# Side-chain substitutions in a nanobody directed at an HTH-like domain

A tyrosine set in a helix distinguished the binding site, offering both an aromatic ring to pack against and a hydroxyl for hydrogen bonding. It belonged to the target, an HTH-like domain-containing protein from Eubacteriales, and the binder was a nanobody (VHH). All structures were computed, and the effect of each mutation was judged from the predicted quality of the interface rather than measured.

Target sequence: MDGKTLAGILREKYQGASRNEAACQVHLFGIQYAEVLRECSWPLREIVKESGIGMGYLSEVNKGIKLARYVQLKEEIAPGDAPTQNGKL

Starting nanobody: QVKLQQSGGGLVQPGGSLRLSCAASESLRNVIKAGWYRQAPGNQRELVATITVAGDTNYADSVKGRFTISRDNAKNTVYLQMNNLEPGDTAVYYCNLEYLGVRGKRYDYWGQGTQVTVSS

Backbone model:
Amino acid sequence: MDGKTLAGILREKYQGASRNEAACQVHLFGIQYAEVLRECSWPLREIVKESGIGMGYLSEVNKGIKLARYVQLKEEIAPGDAPTQNGKL
Amino acid sequence: QVKLQQSGGGLVQPGGSLRLSCAASESLRNVIKAGWYRQAPGNQRELVATITVAGDTNYADSVKGRFTISRDNAKNTVYLQMNNLEPGDTAVYYCNLEYLGVRGKRYDYWGQGTQVTVSS
């Protein structure tokens, strides 16, 4: 997963957040994609910079990444965790 | 389940325009790539256009300069604007959304298809 794609996801989670939930969505980004972010060739700082959400959120993403070692999301985001019947059996 | 509702197809004369819509039942915030594919009778499904969450677009050579893919995250909708339509564009068009789940697992969701017919 390239850093530009991850920055795009971070931006969308931030911009799509309900009022007063932006930091929550940034934490969820870190929790949800901690392993993907660890394997990314981009430094996390560059991902946050490219996302345009503000560098003050770098620490919030890091908190999410650290939390990923200790928490699980209640459900995965898409109801389609089961294999789809179209093209990916 | 994520459900994709397509609209906007129909019959059009050569040179005409249509805009296809693909509305998702869930937020697009975890969609890393959206695409439009088409399938004419007797043929395999082919890629028409893709757009990534970063805004990068890719088009089949046959539609470059005539078709434009876009996404509107506020409306949870992906569009295909089709201009200067030709009889060779006649097909069933399918939208696809690729979601990125936990641990980087990818999931594909497909729309029901919409018929586009270009006839003189």
């Amino acid at each position: 997963m390239d850093g530009k794609t991850l920055a795009g996801i971070l931006r969308e989670k931030y911009q799509g957040a309900s009022r007063n939930e932006a930091a929550c969505q940034v934490h969820l980004f870190g929790i949800q994609y901690a392993e993907v972010l660890r394997e990314c060739s981009w430094p996390l700082r560059e991902i946050v910079k490219e996302s345009g959400i503000g560098m003050g959120y770098l620490s919030e993403v890091n908190k999410g990444i650290k939390l990923a070692r200790y928490v699980q999301l209640k459900e995965e985001i898409a109801p389609g965790d089961a294999p789809t019947q179209n093209g990916k059996l | 389940q994520v459900k994709l509702q397509q609209s906007g197809g129909g019959l059009v004369q050569p040179g005409g325009s249509l805009r296809l819509s693909c509305a998702a039942s869930e937020s697009l915030r975890n969609v890393i790539k959206a695409g439009w594919y088409r399938q004419a009778p007797g043929n395999q499904r082919e890629l028409v256009a893709t757009i990534t969450v970063a805004g990068d677009t890719n088009y089949a050579d046959s539609v470059k300069g005539r078709f434009t893919i876009s996404r509107d995250n506020a409306k949870n909708t992906v569009y295909l604007q089709m201009n200067n339509l030709e009889p060779g564009d006649t097909a069933v068009y399918y939208c696809n959304l690729e979601y990125l789940g936990v641990r980087g697992k990818r999931y594909d969701y497909w729309g029901q298809g919409t018929q586009v017919t270009v006839s003189s």

In the starting model, CDR1 and CDR2 lay along the target's N-terminal helical stretch, from Lys4 to Gly16. CDR3 reached target Met1, Tyr33 and the segment from Glu76 to Asp81. Every mutation was made in the nanobody, on the best design so far, here called the baseline.

## Arginine in place of Val53, glutamine in place of Tyr107

The design with Arg53 and Gln107 came out far behind in the prediction and was discarded. Val53 had rested against target Thr5, Gly8 and Ile9, and Tyr107 against target Gly80 and Asp81, but the variant could not be placed reliably. A long, charged arginine may have suited the compact helical patch poorly, although neither mutation was tested alone.

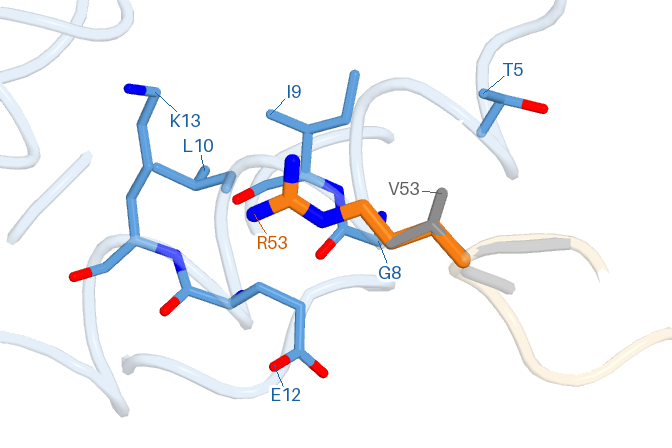
Arginine (orange) in place of Val53 (gray), overlaid on the baseline pose, with target residues including Thr5, Gly8 and Ile9 in blue. In every panel, a dashed line is a polar contact in that particular model; a bond that most other predictions lack is treated as absent in the text.

## Isoleucine in place of Leu100, lysine in place of Tyr107

Combining Ile100 with Lys107 was expected to reduce affinity sharply, so the baseline stood. Leu100 had touched target Met1 and Tyr33, with its backbone hydrogen-bonded to that tyrosine. No dependable pose emerged for the variant. Isoleucine branches closer to the backbone and may have disturbed this fit, though losing the ring at 107 could also have contributed.

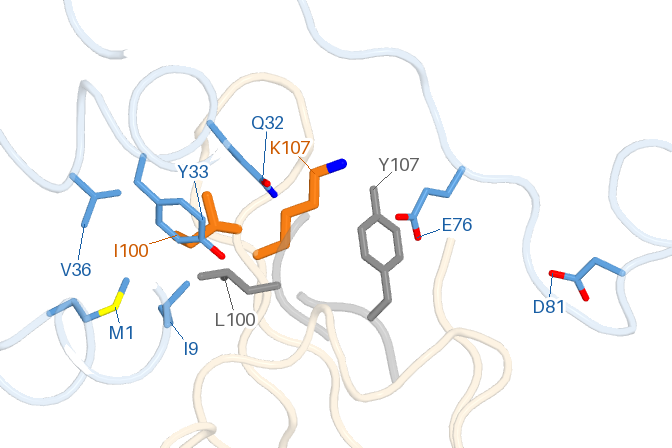
Isoleucine in place of Leu100 and lysine in place of Tyr107, with target Met1, Tyr33 and Asp81.

## Alanine in place of Gly104

Alanine at 104 alone put the design far behind in the prediction, and glycine was retained. This CDR3 residue had only grazed target Val36, so lost contacts hardly explained why the pose became uncertain. The loop may have needed glycine's conformational freedom or its small size.

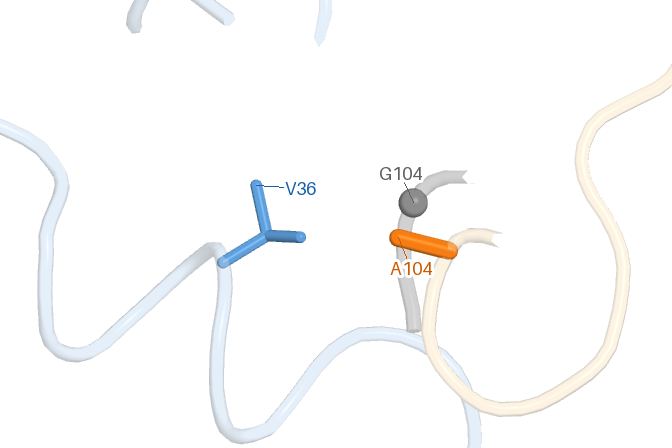
Alanine in place of Gly104, with target Val36.

## Isoleucine in place of Arg29, tryptophan in place of Tyr109

Predicted affinity fell steeply with Ile29 and Trp109, and neither was kept. Arg29 had lain against target Lys13 and hydrogen-bonded to the backbone of target Gly16, while Tyr109 touched target Ala78. Isoleucine's side chain cannot donate that bond, and tryptophan needs more room, but without a reliable pose either explanation remained tentative.

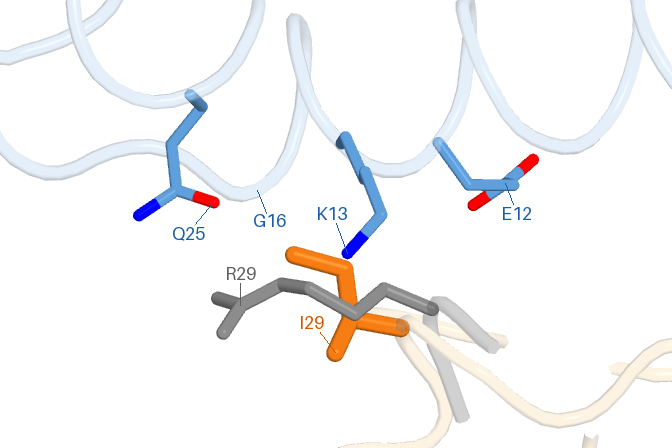
Isoleucine in place of Arg29, with target Glu12, Lys13 and Gly16.

## Phenylalanine in place of Arg103, histidine in place of Tyr107

The pairing of Phe103 and His107 fell far behind in the prediction and was set aside. Arg103 had brushed target Gln32, Glu35 and Val36, a partly acidic edge that may have preferred a cation to a hydrophobic ring. Histidine also offered less surface than tyrosine to target Gly80 and Asp81. The variant's own contacts could not be established.

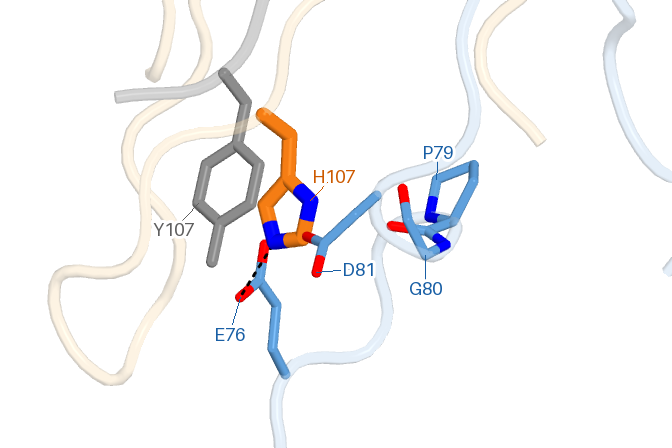
Histidine in place of Tyr107, with target Pro79, Gly80 and Asp81.

## Lysine in place of Arg29, leucine in place of Asn30

A large loss of affinity was predicted for Lys29 with Leu30, leaving the baseline unchanged. Asn30 had hydrogen-bonded to target Lys13 and Tyr33, which a leucine side chain cannot do. Lysine preserved the charge at 29 but not arginine's broad hydrogen-bonding group. Either difference might have accounted for the lack of a convincing pose.

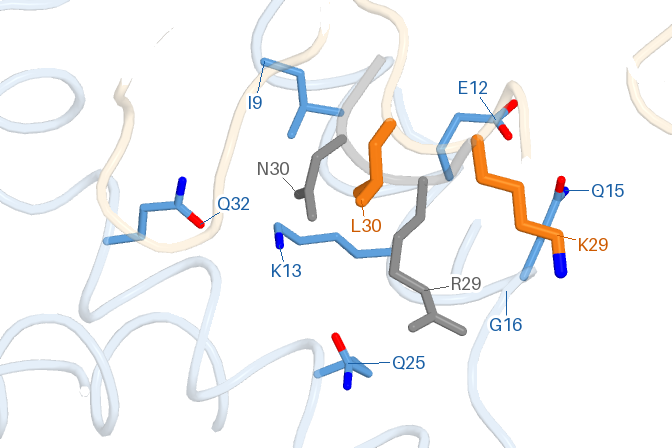
Lysine in place of Arg29 and leucine in place of Asn30, with target Glu12, Lys13 and Gly16.

## Asparagine in place of Ala54, arginine in place of Tyr107

The design with Asn54 and Arg107 came out ahead in the prediction and became the baseline. Ala54 had simply touched target Lys4, whereas asparagine added hydrogen bonds to that residue's backbone and to target Arg11. Arg107 kept the contact with target Gly80 and formed a salt bridge with target Asp81.

The pose shifted, joining the backbones of binder Arg103 and target Gln32 by a hydrogen bond and parting binder Asn30 from target Ile77. Better polar pairing plausibly helped, but the gain could not be assigned to either mutation.

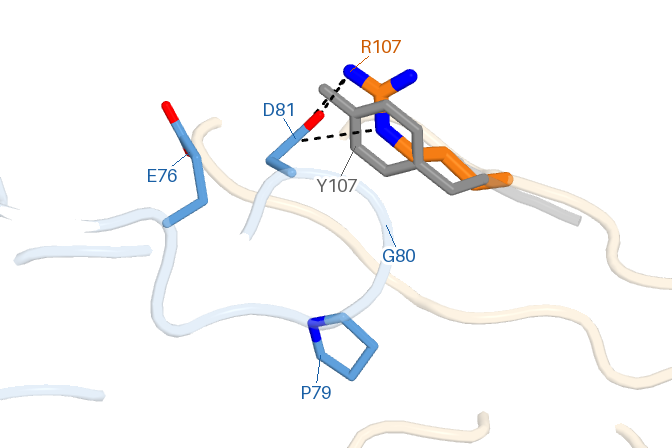
Arginine in place of Tyr107, with target Pro79, Gly80 and Asp81.

## Methionine in place of Asp56, lysine in place of Arg103

Together, Met56 and Lys103 were expected to reduce affinity greatly, and both were dropped. Methionine removed the carboxylate that had formed a salt bridge with target Lys4, and the pose became unreliable. Because Arg103 had bonded to target Gln32 through its backbone, which lysine shares, the lost acid seemed the likelier cause.

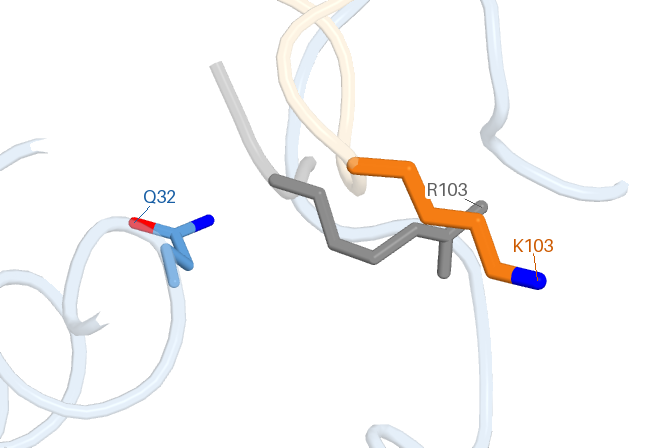
Lysine in place of Arg103, overlaid on the baseline pose, with target Gln32.

## Asparagine in place of Asp56

With Asn56 as its only mutation, the design landed far behind in the prediction, so aspartate stayed. Asparagine has nearly the same shape but no charge. The failure to find a credible pose therefore suggested that the salt bridge to target Lys4 helped anchor this baseline.

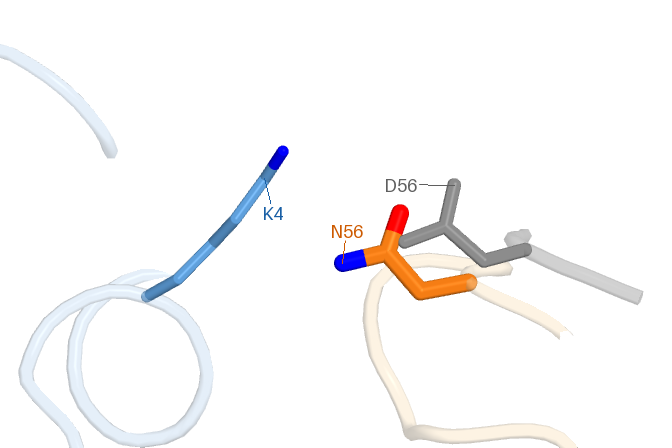
Asparagine in place of Asp56, with target Lys4.

## Glycine in place of Val102, aspartate in place of Arg106

Introducing Gly102 and Asp106 lowered predicted affinity severely, and the baseline held. Val102 had leaned on target Ala78, while Arg106 scarcely reached target Met1. Glycine may have loosened the loop, and aspartate may have been repelled by nearby target acids, but the complex was too uncertain to distinguish these effects.

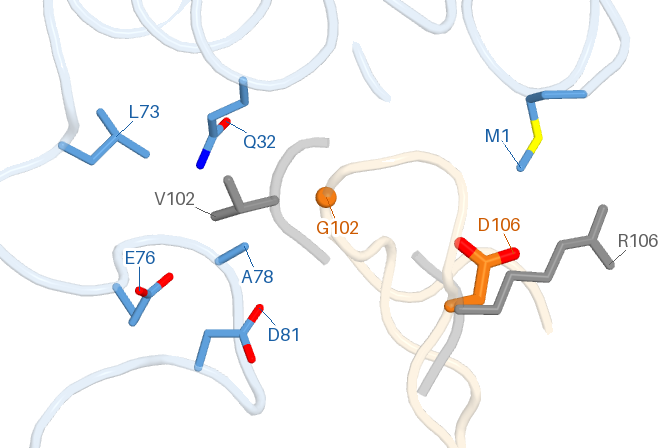
Glycine in place of Val102 and aspartate in place of Arg106, overlaid on the baseline pose, with target Met1, Ala78 and Asp81.

## Threonine in place of Asn30, arginine in place of Val102

The combination of Thr30 and Arg102 was expected to enhance affinity and was carried forward. Threonine gave up asparagine's hydrogen bonds to target Lys13 and Tyr33 and settled against target Ile9, so those bonds were evidently dispensable here. Residue 102 left target Ala78 for Leu73 and Glu76, forming a salt bridge with the latter.

As the nanobody moved, its Arg29 gained a salt bridge with target Glu12, which lost its hydrogen bond to binder Asn73. The backbones of binder Leu100 and Gly101 also bonded to target Gln32. The benefit may have arisen from this whole rearrangement.

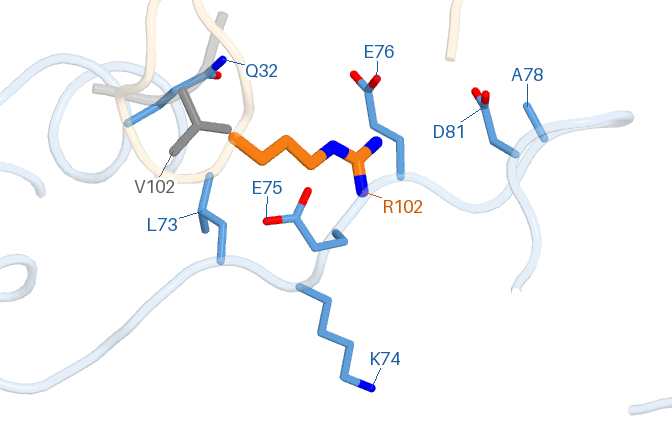
Arginine in place of Val102, with target Leu73, Glu76 and Ala78.

## Alanine in place of Arg29, serine in place of Asp56

The prediction placed the design with Ala29 and Ser56 far behind, and it was not retained. The original side chains had formed salt bridges with target Glu12 and Lys4, respectively. Short, neutral replacements could supply neither, which probably explained why no well-defined pose remained.

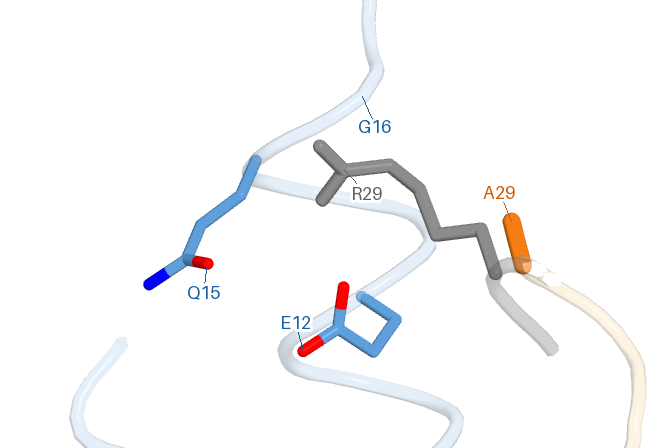
Alanine in place of Arg29, overlaid on the baseline pose, with target Glu12, Gln15 and Gly16.

## Lysine in place of both Asp56 and Gly104

Lysines at 56 and 104 brought a large drop in expected affinity and were discarded. The first put a like charge where aspartate had paired with target Lys4. The second added bulk where glycine had just skimmed target Gln32. The pose was unresolved, and since each position had proved sensitive alone, either could have been responsible.

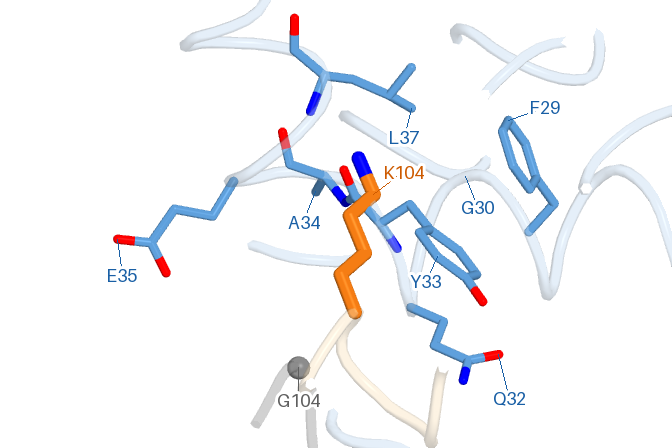
Lysine in place of Gly104, overlaid on the baseline pose, with target Gln32, Tyr33 and Glu35.

## Arginine in place of Lys33, isoleucine in place of Val53

With Arg33 and Ile53, the nanobody moved ahead in the prediction and replaced the baseline. Isoleucine retained valine's contacts with target Thr5, Gly8 and Ile9, extended to target Glu12, and hydrogen-bonded through its backbone to target Arg11. In the adjusted pose, binder Ile32, Tyr99 and Leu100 gained contacts with target Ile9, Pro79 and Met1, respectively, while binder Thr30 left Ile9.

A slightly larger aliphatic group may have better filled the hollow that glycine leaves on a helix. Neither side chain at binder position 33 touched the target consistently, but an indirect contribution remained possible.

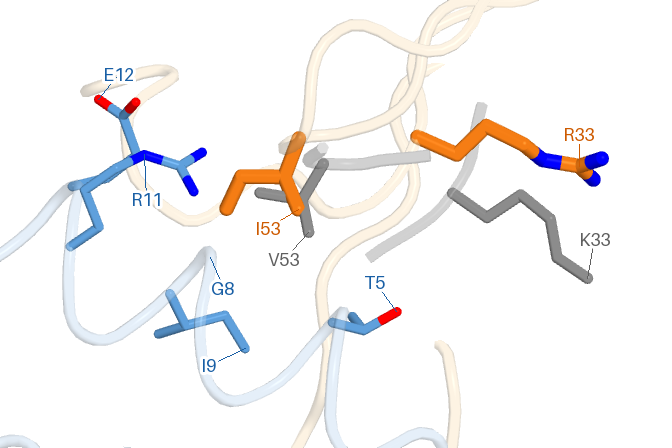
Isoleucine in place of Val53 and arginine in place of Lys33, with target Gly8, Ile9, Arg11 and Glu12.

## Isoleucine in place of Leu28

On its own, Ile28 was expected to enhance affinity, and it entered the baseline. Neither isomer made lasting contact with the target, so direct contacts did not explain the gain. Binder Thr30 did return to target Ile9, suggesting a subtle adjustment of CDR1.

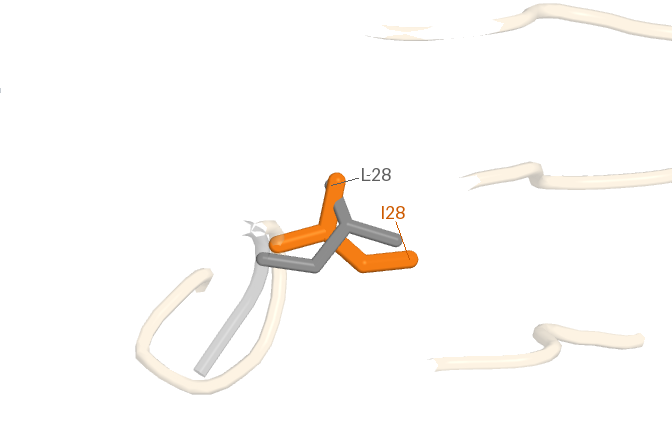
Isoleucine in place of Leu28, with no target residue close enough to be drawn.

## Glutamine in place of Asn54

Glutamine at 54 left the prediction essentially level, and the baseline kept asparagine. The longer amide still touched target Lys4 but lost the hydrogen bonds to its backbone and to target Arg11. Those bonds apparently added little net benefit in this setting.

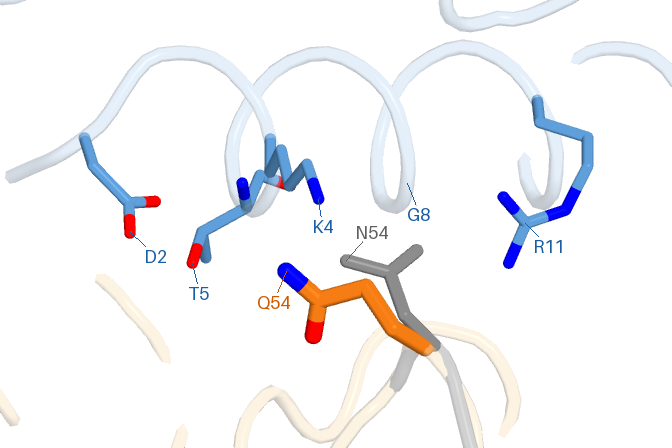
Glutamine in place of Asn54, with target Lys4 and Arg11.

## Valine in place of Thr30, tyrosine in place of Asp56

The design bearing Val30 and Tyr56 trailed far behind in the prediction and was dropped. Thr30 had nestled against target Ile9 and Lys13, while Asp56 by now only grazed target Lys4, so the contacts did not readily explain the loss of a stable pose. The missing threonine hydroxyl, the lost negative charge or tyrosine's bulk could each have mattered.

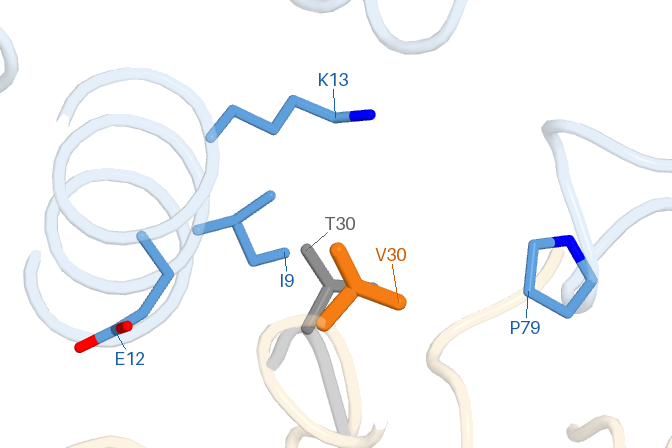
Valine in place of Thr30, overlaid on the baseline pose, with target Ile9 and Lys13.

## Phenylalanine in place of Tyr99, isoleucine in place of Leu100

Pairing Phe99 with Ile100 was expected to reduce affinity considerably, and neither was adopted. Phenylalanine did not sustain tyrosine's contact with target Pro79. Ile100 still touched target Met1 and Tyr33 but lost Ile9, and its backbone hydrogen bond moved from target Tyr33 to Gln32. The shifted pose also broke the backbone bonds from binder Ile53 to target Arg11 and from binder Arg102 to target Asp81. Both designs containing Ile100 thus fared poorly, hinting that leucine's shape mattered, although that mutation was never isolated.

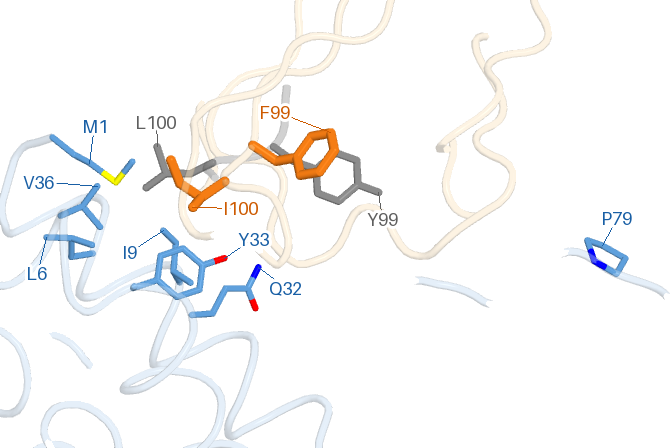
Phenylalanine in place of Tyr99 and isoleucine in place of Leu100, with target Met1, Ile9, Tyr33 and Pro79.

## The resulting design and the preferences of the site

The best design was the baseline established by isoleucine in place of Leu28, which also carried Thr30, Arg33, Ile53, Asn54, Arg102 and Arg107. It came out far ahead of the starting nanobody in the prediction, with a confidently modelled interface.

Final nanobody: QVKLQQSGGGLVQPGGSLRLSCAASESIRTVIRAGWYRQAPGNQRELVATITINGDTNYADSVKGRFTISRDNAKNTVYLQMNNLEPGDTAVYYCNLEYLGRRGKRRDYWGQGTQVTVSS

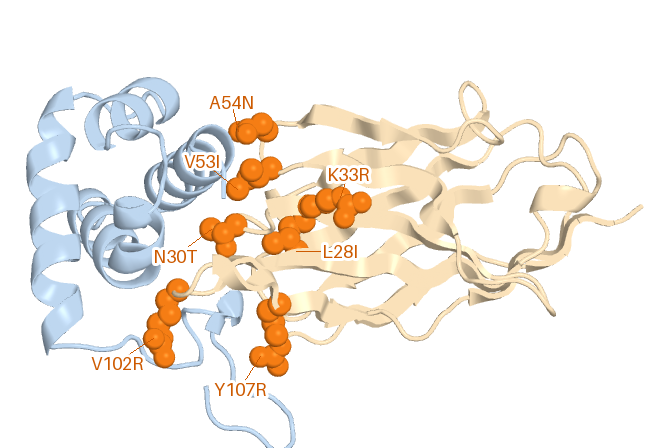
The final complex, with the target pale blue, the binder pale orange and side chains that differ from the start as orange spheres.

Along the target's N-terminal helix, the predictions favored compact, branched side chains, with binder Thr30, Ile32 and Ile53 gathered around target Ile9. Polar residues flanked this patch: binder Arg29 paired with target Glu12, and either amide served at 54 beside target Lys4. Behind the interface, isoleucine was preferred to leucine at 28.

In CDR3, the favored design set Leu100 against target Met1, Ile9 and Tyr33, with tyrosines at 99 and 109 meeting target Pro79. It also carried long, basic side chains at 102 and 107, although their earlier salt bridges did not persist. Arg102 finally lay against target Gln32 and Asp81, and Arg107 hydrogen-bonded to the backbone of target Ala82 and Pro83.

The predictions most clearly disfavored removing the charge of binder Asp56 or adding a side chain at Gly104, even though both ended at the margin of the interface. On the weaker evidence of paired mutations, they also argued against replacing Arg29 or Leu100, or placing a long, charged side chain at 53.